# Mutating a minibinder against a Knr4/Smi1-like protein

The surface this binder covers is a spread of loops, helix faces and a short stretch of strand, rich in acidic side chains and dotted with aromatic rings. It belongs to a Knr4/Smi1-like domain-containing protein from Gammaproteobacteria. The minibinder has 64 residues and three helices.

Target sequence: MEEFEIKIPSDIQIADAQKKLGFRFPKEYVAFIKSGYDLGDAPLEALEIVDPPSYADIYEALESARKFYDLPAELLPICEDSSDYYCINDKGEVVFWSHNGITDEKWENVAIWRNHIVLEAGE

Starting binder: PPRKLTKEDKQLLKLVIREGQKAIRDKFGPGMEGKEANKDEYLADVERAKRRYDEVKEELRNLQ

The two are predicted to dock like this:
């Protein structure tokens, strides 16, 4: 079986993505992107800024989430969990959006969220 | 109590996710047109992929 490859976007590609998506990326999310979307052994897949587009394309995921799952305009999905989404809000916090809306789960920033996911997976 | 997932089990679950997402994209195409034109089938396939993942995870957690 052929391995899946993750491409880390350049600073120019990240700047372009912010403009196209209409979001400002917190520094912790930029660091996450530059780490290669590193979720350790967690059985989750981050959404990616990719060229050419792939199955993990963040632009398609955002459009689908808005169209089919009513994702609020202020939320940027960064990781999919079975058509539910971990999202960044406009404060740089991570929230979990389910089919029925935002849950009570919240993390102060992407770095804290990422570490929680990795710790939970290693449990 | 459920069996703790190994590193290999987690890698298998990541592969299940990737193959499911790839299959849906191959079937309905990039962008929204194929998904909108076939909305019921698209949403059913998404739900089926979710069930597949949950089933594999549950099977892995219940191995001896």
């Amino acid at each position: 079986m052929e391995e899946f490859e993750i491409k880390i976007p350049s600073d120019i590609q990240i700047a372009d993505a912010q403009k196209k998506l209409g979001f400002r990326f917190p520094k912790e999310y930029v660091a996450f992107i530059k780490s290669g979307y590193d979720l350790g052994d967690a059985p989750l897949e981050a959404l990616e800024i990719v060229d050419p587009p792939s199955y993990a394309d963040i632009y398609e995921a955002l459009e689908s989430a808005r169209k089919f799952y009513d994702l609020p305009a202020e939320l940027l999905p960064i990781c999919e969990d079975s058509s539910d989404y971990y999202c960044i809000n406009d404060k740089g916090e991570v929230v979990f959006w389910s089919h029925n809306g935002i849950t009570d789960e919240k993390w102060e920033n992407v770095a804290i969220w990422r570490n929680h996911i990795v710790l939970e997976a290693g449990e | 109590p459920p069996r703790k997932l190994t590193k290999e089990d987690k890698q298998l679950l990541k592969l299940v996710i990737r193959e499911g997402q790839k299959a849906i994209r191959d079937k309905f195409g990039p962008g929204m047109e194929g998904k909108e034109a076939n909305k019921d089938e698209y949403l059913a396939d998404v739900e089926r992929a979710k069930r597949r993942y949950d089933e594999v995870k549950e099977e892995l957690r219940n191995l001896q």

All structures, and all verdicts on whether binding rises, falls or holds, are computed rather than measured. Each design mutates the running best, which at first is the starting binder.

## Design 1: Lys7Arg + Leu43Ala

Is Lys7Arg + Leu43Ala deleterious to binding?

Prediction: Yes, deleterious. In the starting binder, Lys7 on helix 1 rests against target Asp41, and Leu43 on helix 3 against target Phe68 and Tyr69. The variant cannot be placed reliably. Arginine keeps the charge while alanine gives up hydrophobic bulk, making Leu43Ala the likelier cause, though neither mutation is tested alone.

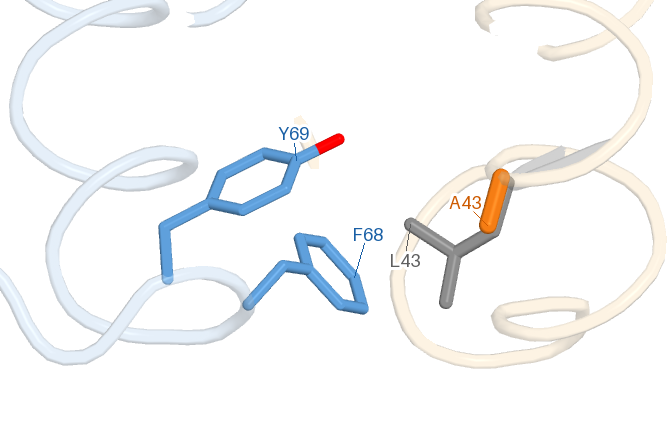
Leu43Ala overlaid on the earlier pose, with the old side chain gray, the new one orange, and target Phe68 and Tyr69 blue. Each close-up shows one of several predicted models, with close polar atoms joined by dashes; only those that persist from model to model count as bonds in the text.

## Design 2: Arg18Lys + Met32Tyr

Is binding enhanced by Arg18Lys + Met32Tyr?

Prediction: No, diminished. Arg18 on helix 1 forms a salt bridge with target Glu45 and touches Phe4 and Tyr55. Met32 on helix 2 lies against target Glu63 and Ser64. No dependable pose emerges, so lysine's shorter reach, tyrosine's bulky ring, or both could be responsible.

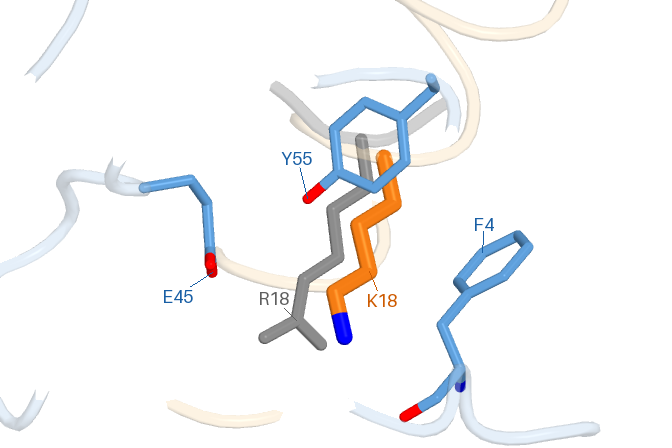
Arg18Lys beside target Phe4, Glu45 and Tyr55.

## Design 3: Leu15Ile

Does Leu15Ile reduce the binder's hold on the target?

Prediction: No, the hold is about the same. Leu15 on helix 1 touches target Phe4. Isoleucine makes no lasting contact, while binder Met32 picks up target Glu60. The leucine's contact seems dispensable, and the running best stands.

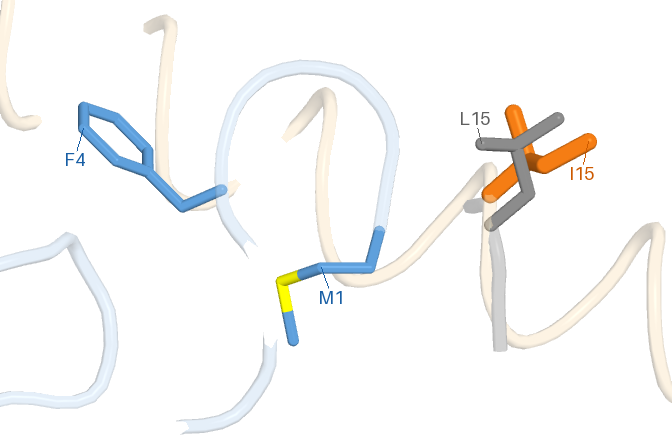
Leu15Ile with target Met1 and Phe4.

## Design 4: Gln21Phe + Lys50Trp

Were the binder to carry Gln21Phe + Lys50Trp, how would it fare?

Prediction: Likely worse than the running best. Gln21 on helix 1 meets target Tyr55 and hydrogen-bonds to Glu80, and Lys50 on helix 3 touches target Ser82. The variant's placement is uncertain. Large aromatic rings may suit this polar, acidic patch poorly, but their effects cannot be separated.

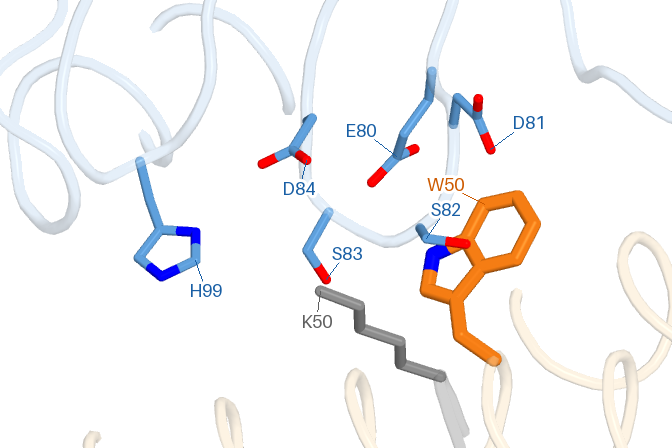
Lys50Trp with target Glu80 through Asp84 and His99.

## Design 5: Lys7Met + Arg18Leu

What happens to binding with Lys7Met + Arg18Leu?

Prediction: It weakens. Helix 1 gives up two positive charges, one beside target Asp41 and one paired with target Glu45. Reduced attraction to an acidic surface is plausible, as is a poor fit for branched leucine, but there is no trustworthy pose to decide between them.

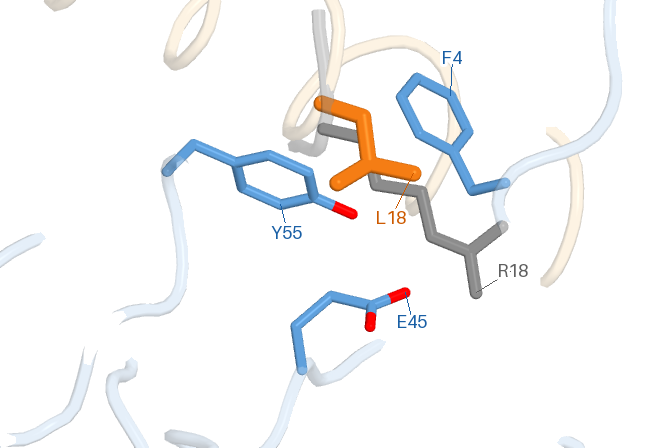
Arg18Leu overlaid on the earlier pose, with target Phe4, Glu45 and Tyr55.

## Design 6: Met32Ile

Is Met32Ile deleterious to binding?

Prediction: No, it is advantageous. Isoleucine keeps methionine's contact with target Glu63 and trades Ser64 for Phe68. Elsewhere, binder Lys22 reaches target Phe4, and binder Gly31 loses its backbone hydrogen bond to target Glu60. A compact, less flexible side chain may settle more easily against this target helix. This design becomes the running best.

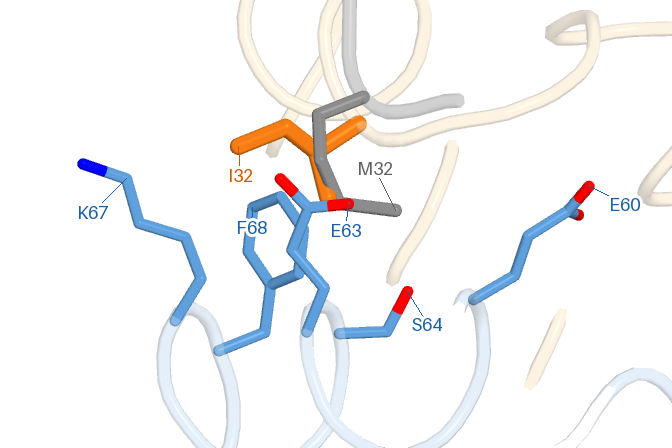
Met32Ile with target Glu60, Glu63, Ser64, Lys67 and Phe68.

## Design 7: Lys35Glu

Is binding enhanced by Lys35Glu?

Prediction: No, greatly diminished. Lys35 on helix 2 hydrogen-bonds to target Ser64 and lies against Phe68, and in the starting complex it also pairs with target Glu60. The variant finds no convincing pose. Reversing the charge probably turns attraction into repulsion.

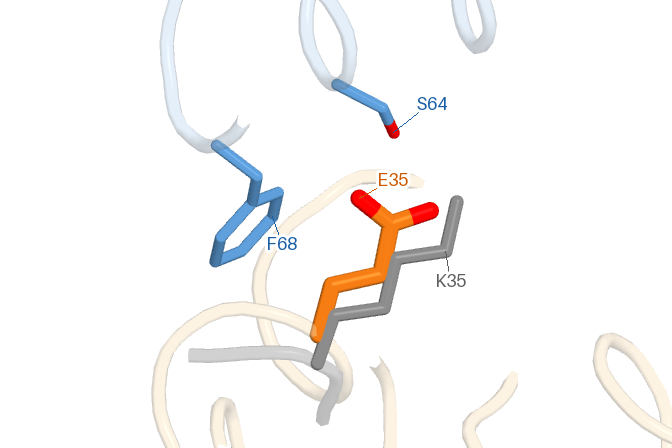
Lys35Glu overlaid on the earlier pose, with target Ser64 and Phe68.

## Design 8: Lys14Gly + Lys50Ile

Does Lys14Gly + Lys50Ile loosen the binder's hold?

Prediction: Yes, severely. Lys14 on helix 1 hydrogen-bonds to the target backbone at Gly40 and Ala42, while binder Lys50 touches target Ser82. Glycine cannot make those bonds and tends to destabilize helices, and isoleucine removes another positive charge. Either could explain why the variant cannot be positioned with confidence.

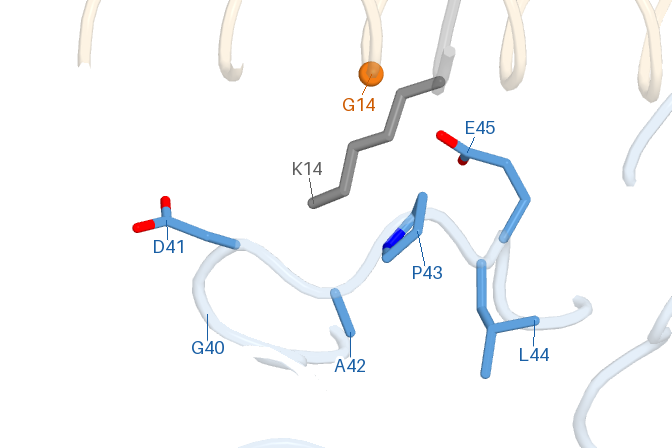
Lys14Gly overlaid on the earlier pose, with target Gly40 through Glu45.

## Design 9: Glu19Asp + Ile32Gln

How would a binder carrying Glu19Asp + Ile32Gln fare?

Prediction: Likely on par with the running best. Shortening Glu19 on helix 1 loses its contact with target Phe4. Gln32 keeps target Glu63, gives up Phe68, touches Lys67, and hydrogen-bonds to Ser64 and the Glu60 backbone. Binder Lys14 and Lys22 also shed contacts, so gains and losses may cancel. Neither mutation is kept.

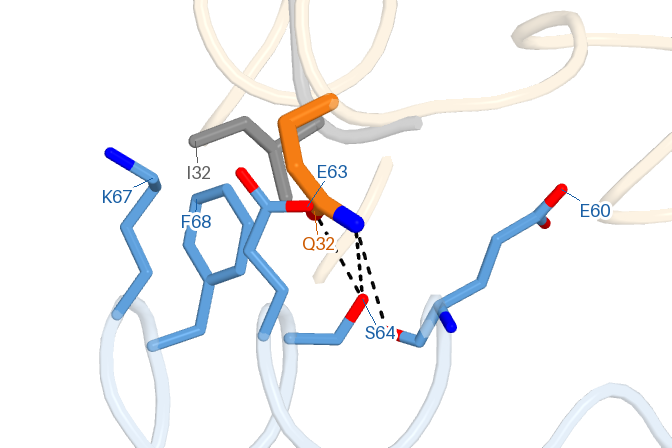
Ile32Gln with target Glu60, Glu63, Ser64, Lys67 and Phe68.

## Design 10: Lys10Leu + Arg25Trp

What happens to binding if we go with Lys10Leu + Arg25Trp?

Prediction: It improves greatly. Both positions lie on helix 1. Lys10 touches target Asp41 and hydrogen-bonds to the Ala121 backbone, whereas leucine nestles among Asp41, Pro43, Ala121 and Gly122. Nearby, binder Leu5 gains a backbone hydrogen bond with target Gly122, and binder Lys4 a salt bridge with target Glu123.

Trp25 replaces arginine's salt bridge to target Glu60 with a hydrogen bond, keeps the bond to the Ser54 backbone, and covers Pro53 as well as Ser54 and Tyr55. Broader nonpolar packing at either site may explain the gain. Both mutations enter the running best.

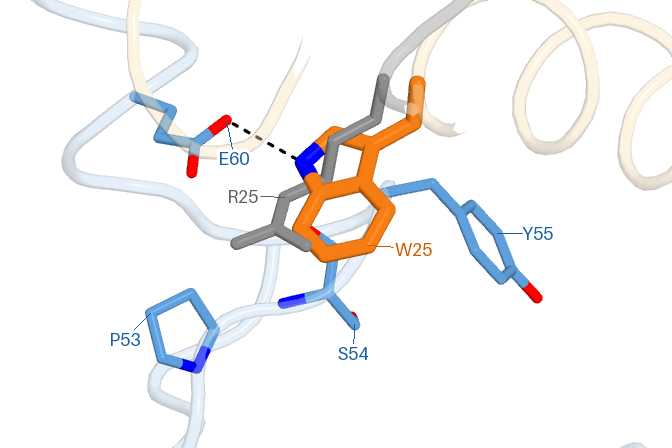
Arg25Trp with target Pro53, Ser54, Tyr55 and Glu60.

## Design 11: Trp25Leu + Glu36Val

Is Trp25Leu + Glu36Val deleterious to binding?

Prediction: Yes, strongly. Leucine lacks the broad ring that covers target Pro53 to Tyr55, and its side chain cannot hydrogen-bond. On helix 2, Glu36 touches target Phe68 and forms a salt bridge with Lys67, which valine cannot do. No reliable complex results, and both losses may matter.

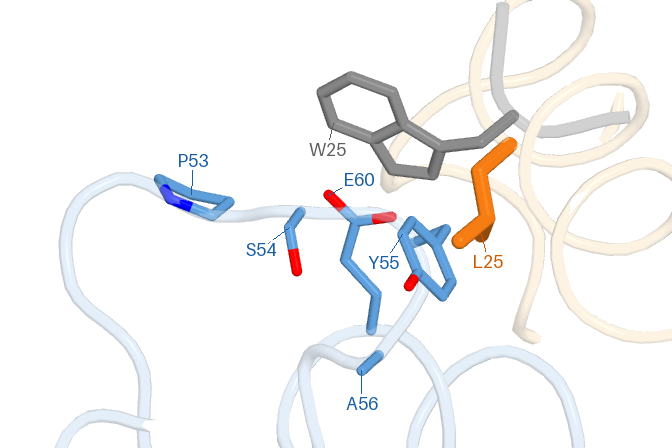
Trp25Leu overlaid on the earlier pose, with target Pro53 through Ala56 and Glu60.

## Design 12: Gly31Asn + Val46Asp

Is binding enhanced by Gly31Asn + Val46Asp?

Prediction: No, diminished. In the loop before helix 2, Asn31 loses glycine's backbone hydrogen bond to target Glu60. Val46 on helix 3 only grazes target Tyr69 and Ser83; aspartate hydrogen-bonds to both but brings its negative charge near target Glu80. Binder Trp25 also loses its hydrogen bonds. Together these costs appear to outweigh the new bonds, including a salt bridge from binder Lys35 to target Glu60.

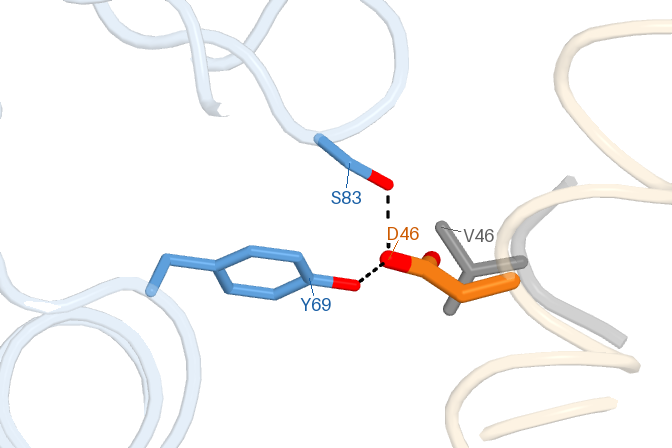
Val46Asp with target Tyr69 and Ser83.

## Design 13: Glu47Gln

Does Glu47Gln reduce how well the binder holds on?

Prediction: No, the hold is essentially unaffected. Neither side chain at this helix 3 position engages the target consistently, which may be why removing the charge matters little. Binder Arg18 regains contact with target Tyr55, but the running best is unchanged.

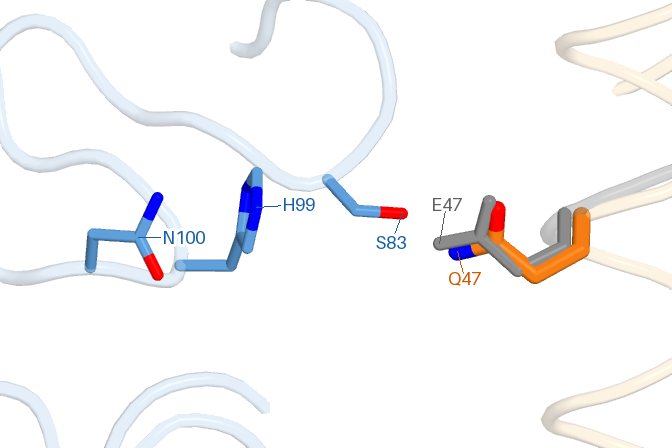
Glu47Gln with target Ser83, His99 and Asn100.

## Design 14: Lys35Leu

Were the binder to carry Lys35Leu, how would it compare?

Prediction: Likely far worse than the running best. Leucine still lies against target Phe68 but loses the hydrogen bond to Ser64. Taken with Lys35Glu, this suggests that packing alone is insufficient and that the position needs lysine's positively charged, hydrogen-bonding tip.

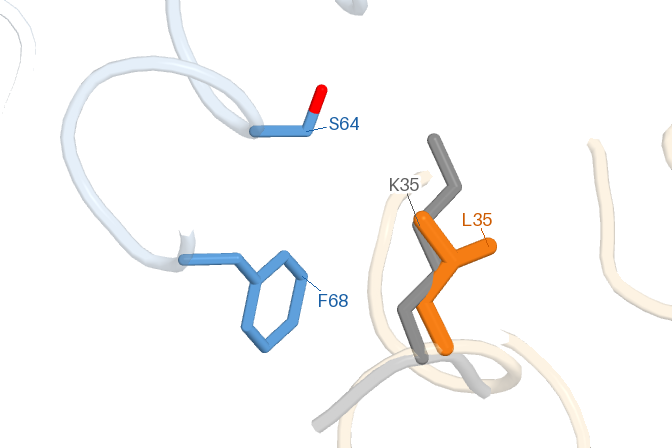
Lys35Leu with target Ser64 and Phe68.

## Design 15: Arg18Met

What happens to binding with Arg18Met?

Prediction: It is roughly unchanged. Methionine preserves the packing against target Phe4 and Glu45 without the salt bridge, while binder Lys35 gains one with target Glu60. The charge at position 18 therefore seems optional here. The setbacks in designs 2 and 5 may reflect side-chain shape, the partner mutations or the earlier background. Arg18 stays.

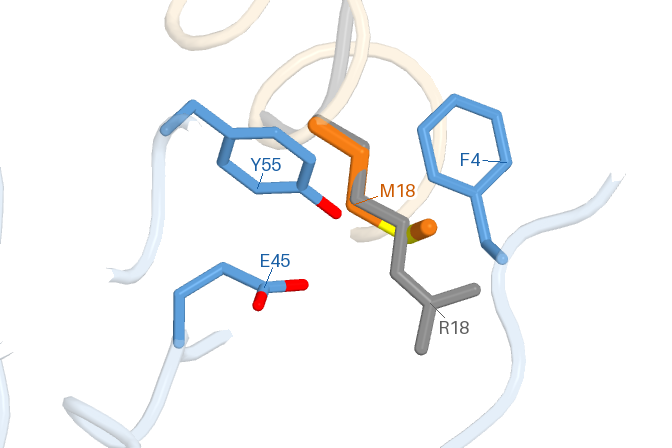
Arg18Met with target Phe4, Glu45 and Tyr55.

## Design 16: Leu13Val + Lys39Val

Is Leu13Val + Lys39Val deleterious to binding?

Prediction: Yes, highly deleterious. Leu13 on helix 1 just brushes target Pro43, and Lys39 on helix 3 leans on target Phe68. The model cannot settle on a placement for the variant. Valine is shorter than either residue and less favorable in helices, so lost reach or less stable helices could be responsible.

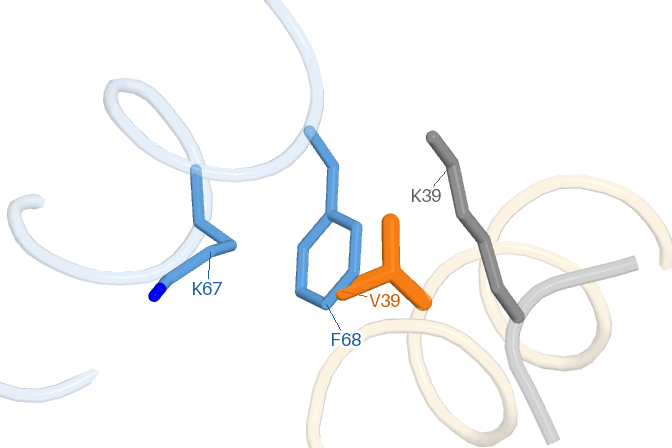
Lys39Val overlaid on the earlier pose, with target Lys67 and Phe68.

## Design 17: Gln21Ile

Is binding enhanced by Gln21Ile?

Prediction: No, essentially unaltered. Isoleucine keeps glutamine's contact with target Tyr55 and adds Glu45 and Glu80. Hydrogen bonds also appear from binder Arg18 to target Tyr55 and from binder Glu47 to target His99. These added contacts do not explain the flat result, and Gln21 stays.

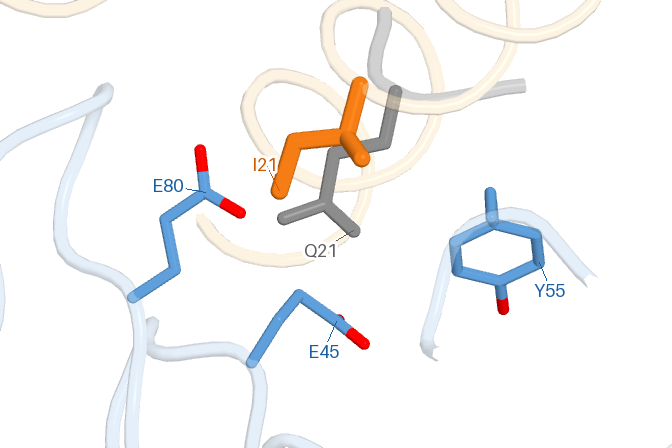
Gln21Ile with target Glu45, Tyr55 and Glu80.

## Design 18: Ile17Arg + Lys22Gln

Does Ile17Arg + Lys22Gln reduce the binder's hold?

Prediction: No, the hold becomes firmer. Ile17 on helix 1 touches only target Pro43. Arginine hydrogen-bonds to that residue's backbone, runs along target Leu44, forms a salt bridge with Asp81 and hydrogen-bonds to Ser82. Gln22, on the same binder helix, meets target Tyr55 as lysine does, and binder Lys4 loses its salt bridge to target Glu123. Arginine's reach into an acidic patch is a plausible explanation, though it is not tested alone. Both mutations join the running best.

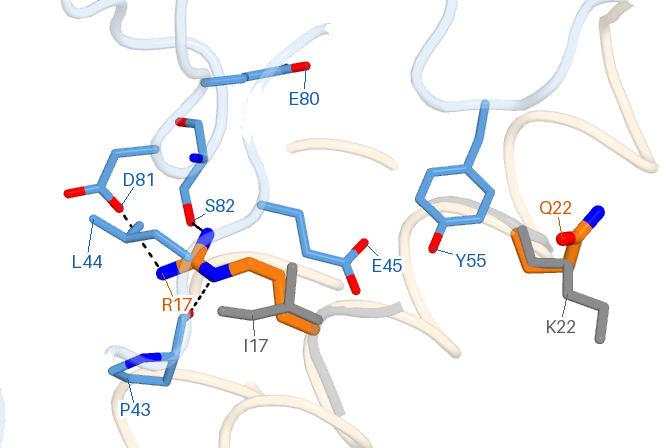
Ile17Arg + Lys22Gln with target Pro43 through Glu45, Tyr55, and Glu80 through Ser82.

## Design 19: Tyr42Val

How would a binder carrying Tyr42Val fare?

Prediction: Likely far worse than the running best. Tyr42 on helix 3 sits against target Phe68, and with valine no credible pose is found. The small branched side chain probably cannot replace the ring's packing, and it may also unsettle the binder's fold.

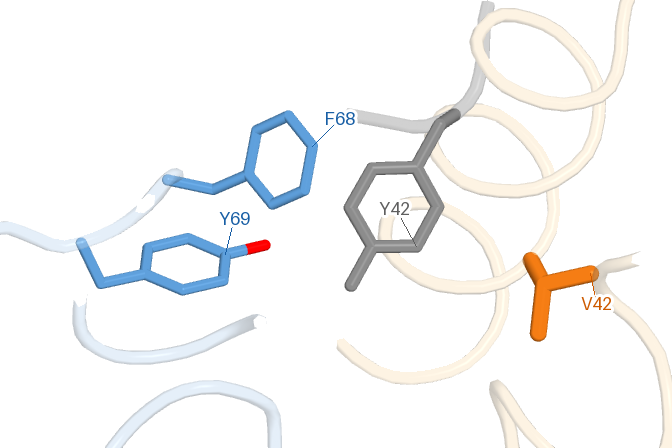
Tyr42Val overlaid on the earlier pose, with target Phe68 and Tyr69.

## Lys10Leu + Ile17Arg + Lys22Gln + Arg25Trp + Met32Ile

Design 18, which carries these five mutations, is the best overall. It is predicted to bind far better than the start, with a confidently modelled interface.

Final binder: PPRKLTKEDLQLLKLVRREGQQAIWDKFGPGIEGKEANKDEYLADVERAKRRYDEVKEELRNLQ

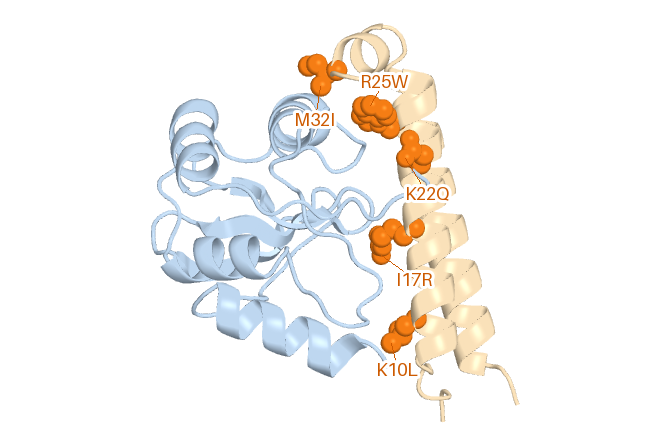
The final complex, with the target pale blue, the binder pale orange, and side chains that differ from the start as orange spheres.

## What this target wants from a binder

Along helix 1, the predictions favor leucine at position 10, against target Pro43 and Ala121, together with tryptophan at 25, across target Pro53 to Tyr55. They also favor a long, positive arginine at 17, reaching target Asp81, alongside glutamine at 22. The evidence supports each pair jointly. Binder Lys14, which bonds to the target backbone, appears worth keeping.

Around target Ser64 and Phe68, single mutations give the clearest guidance: the binder is predicted to do best with isoleucine over methionine at 32, a charged lysine at 35 and an aromatic tyrosine at 42. Paired mutations suggest also preserving binder Glu36, Lys39 and Leu43. Binder positions 15, 18, 21 and 47 each tolerate at least one substitution.

The predictions discourage shrinking the side chains around target Phe68, removing the charge of binder Lys35, and placing acids near target Glu60 or Glu80. Extra contacts alone do not guarantee better predicted binding.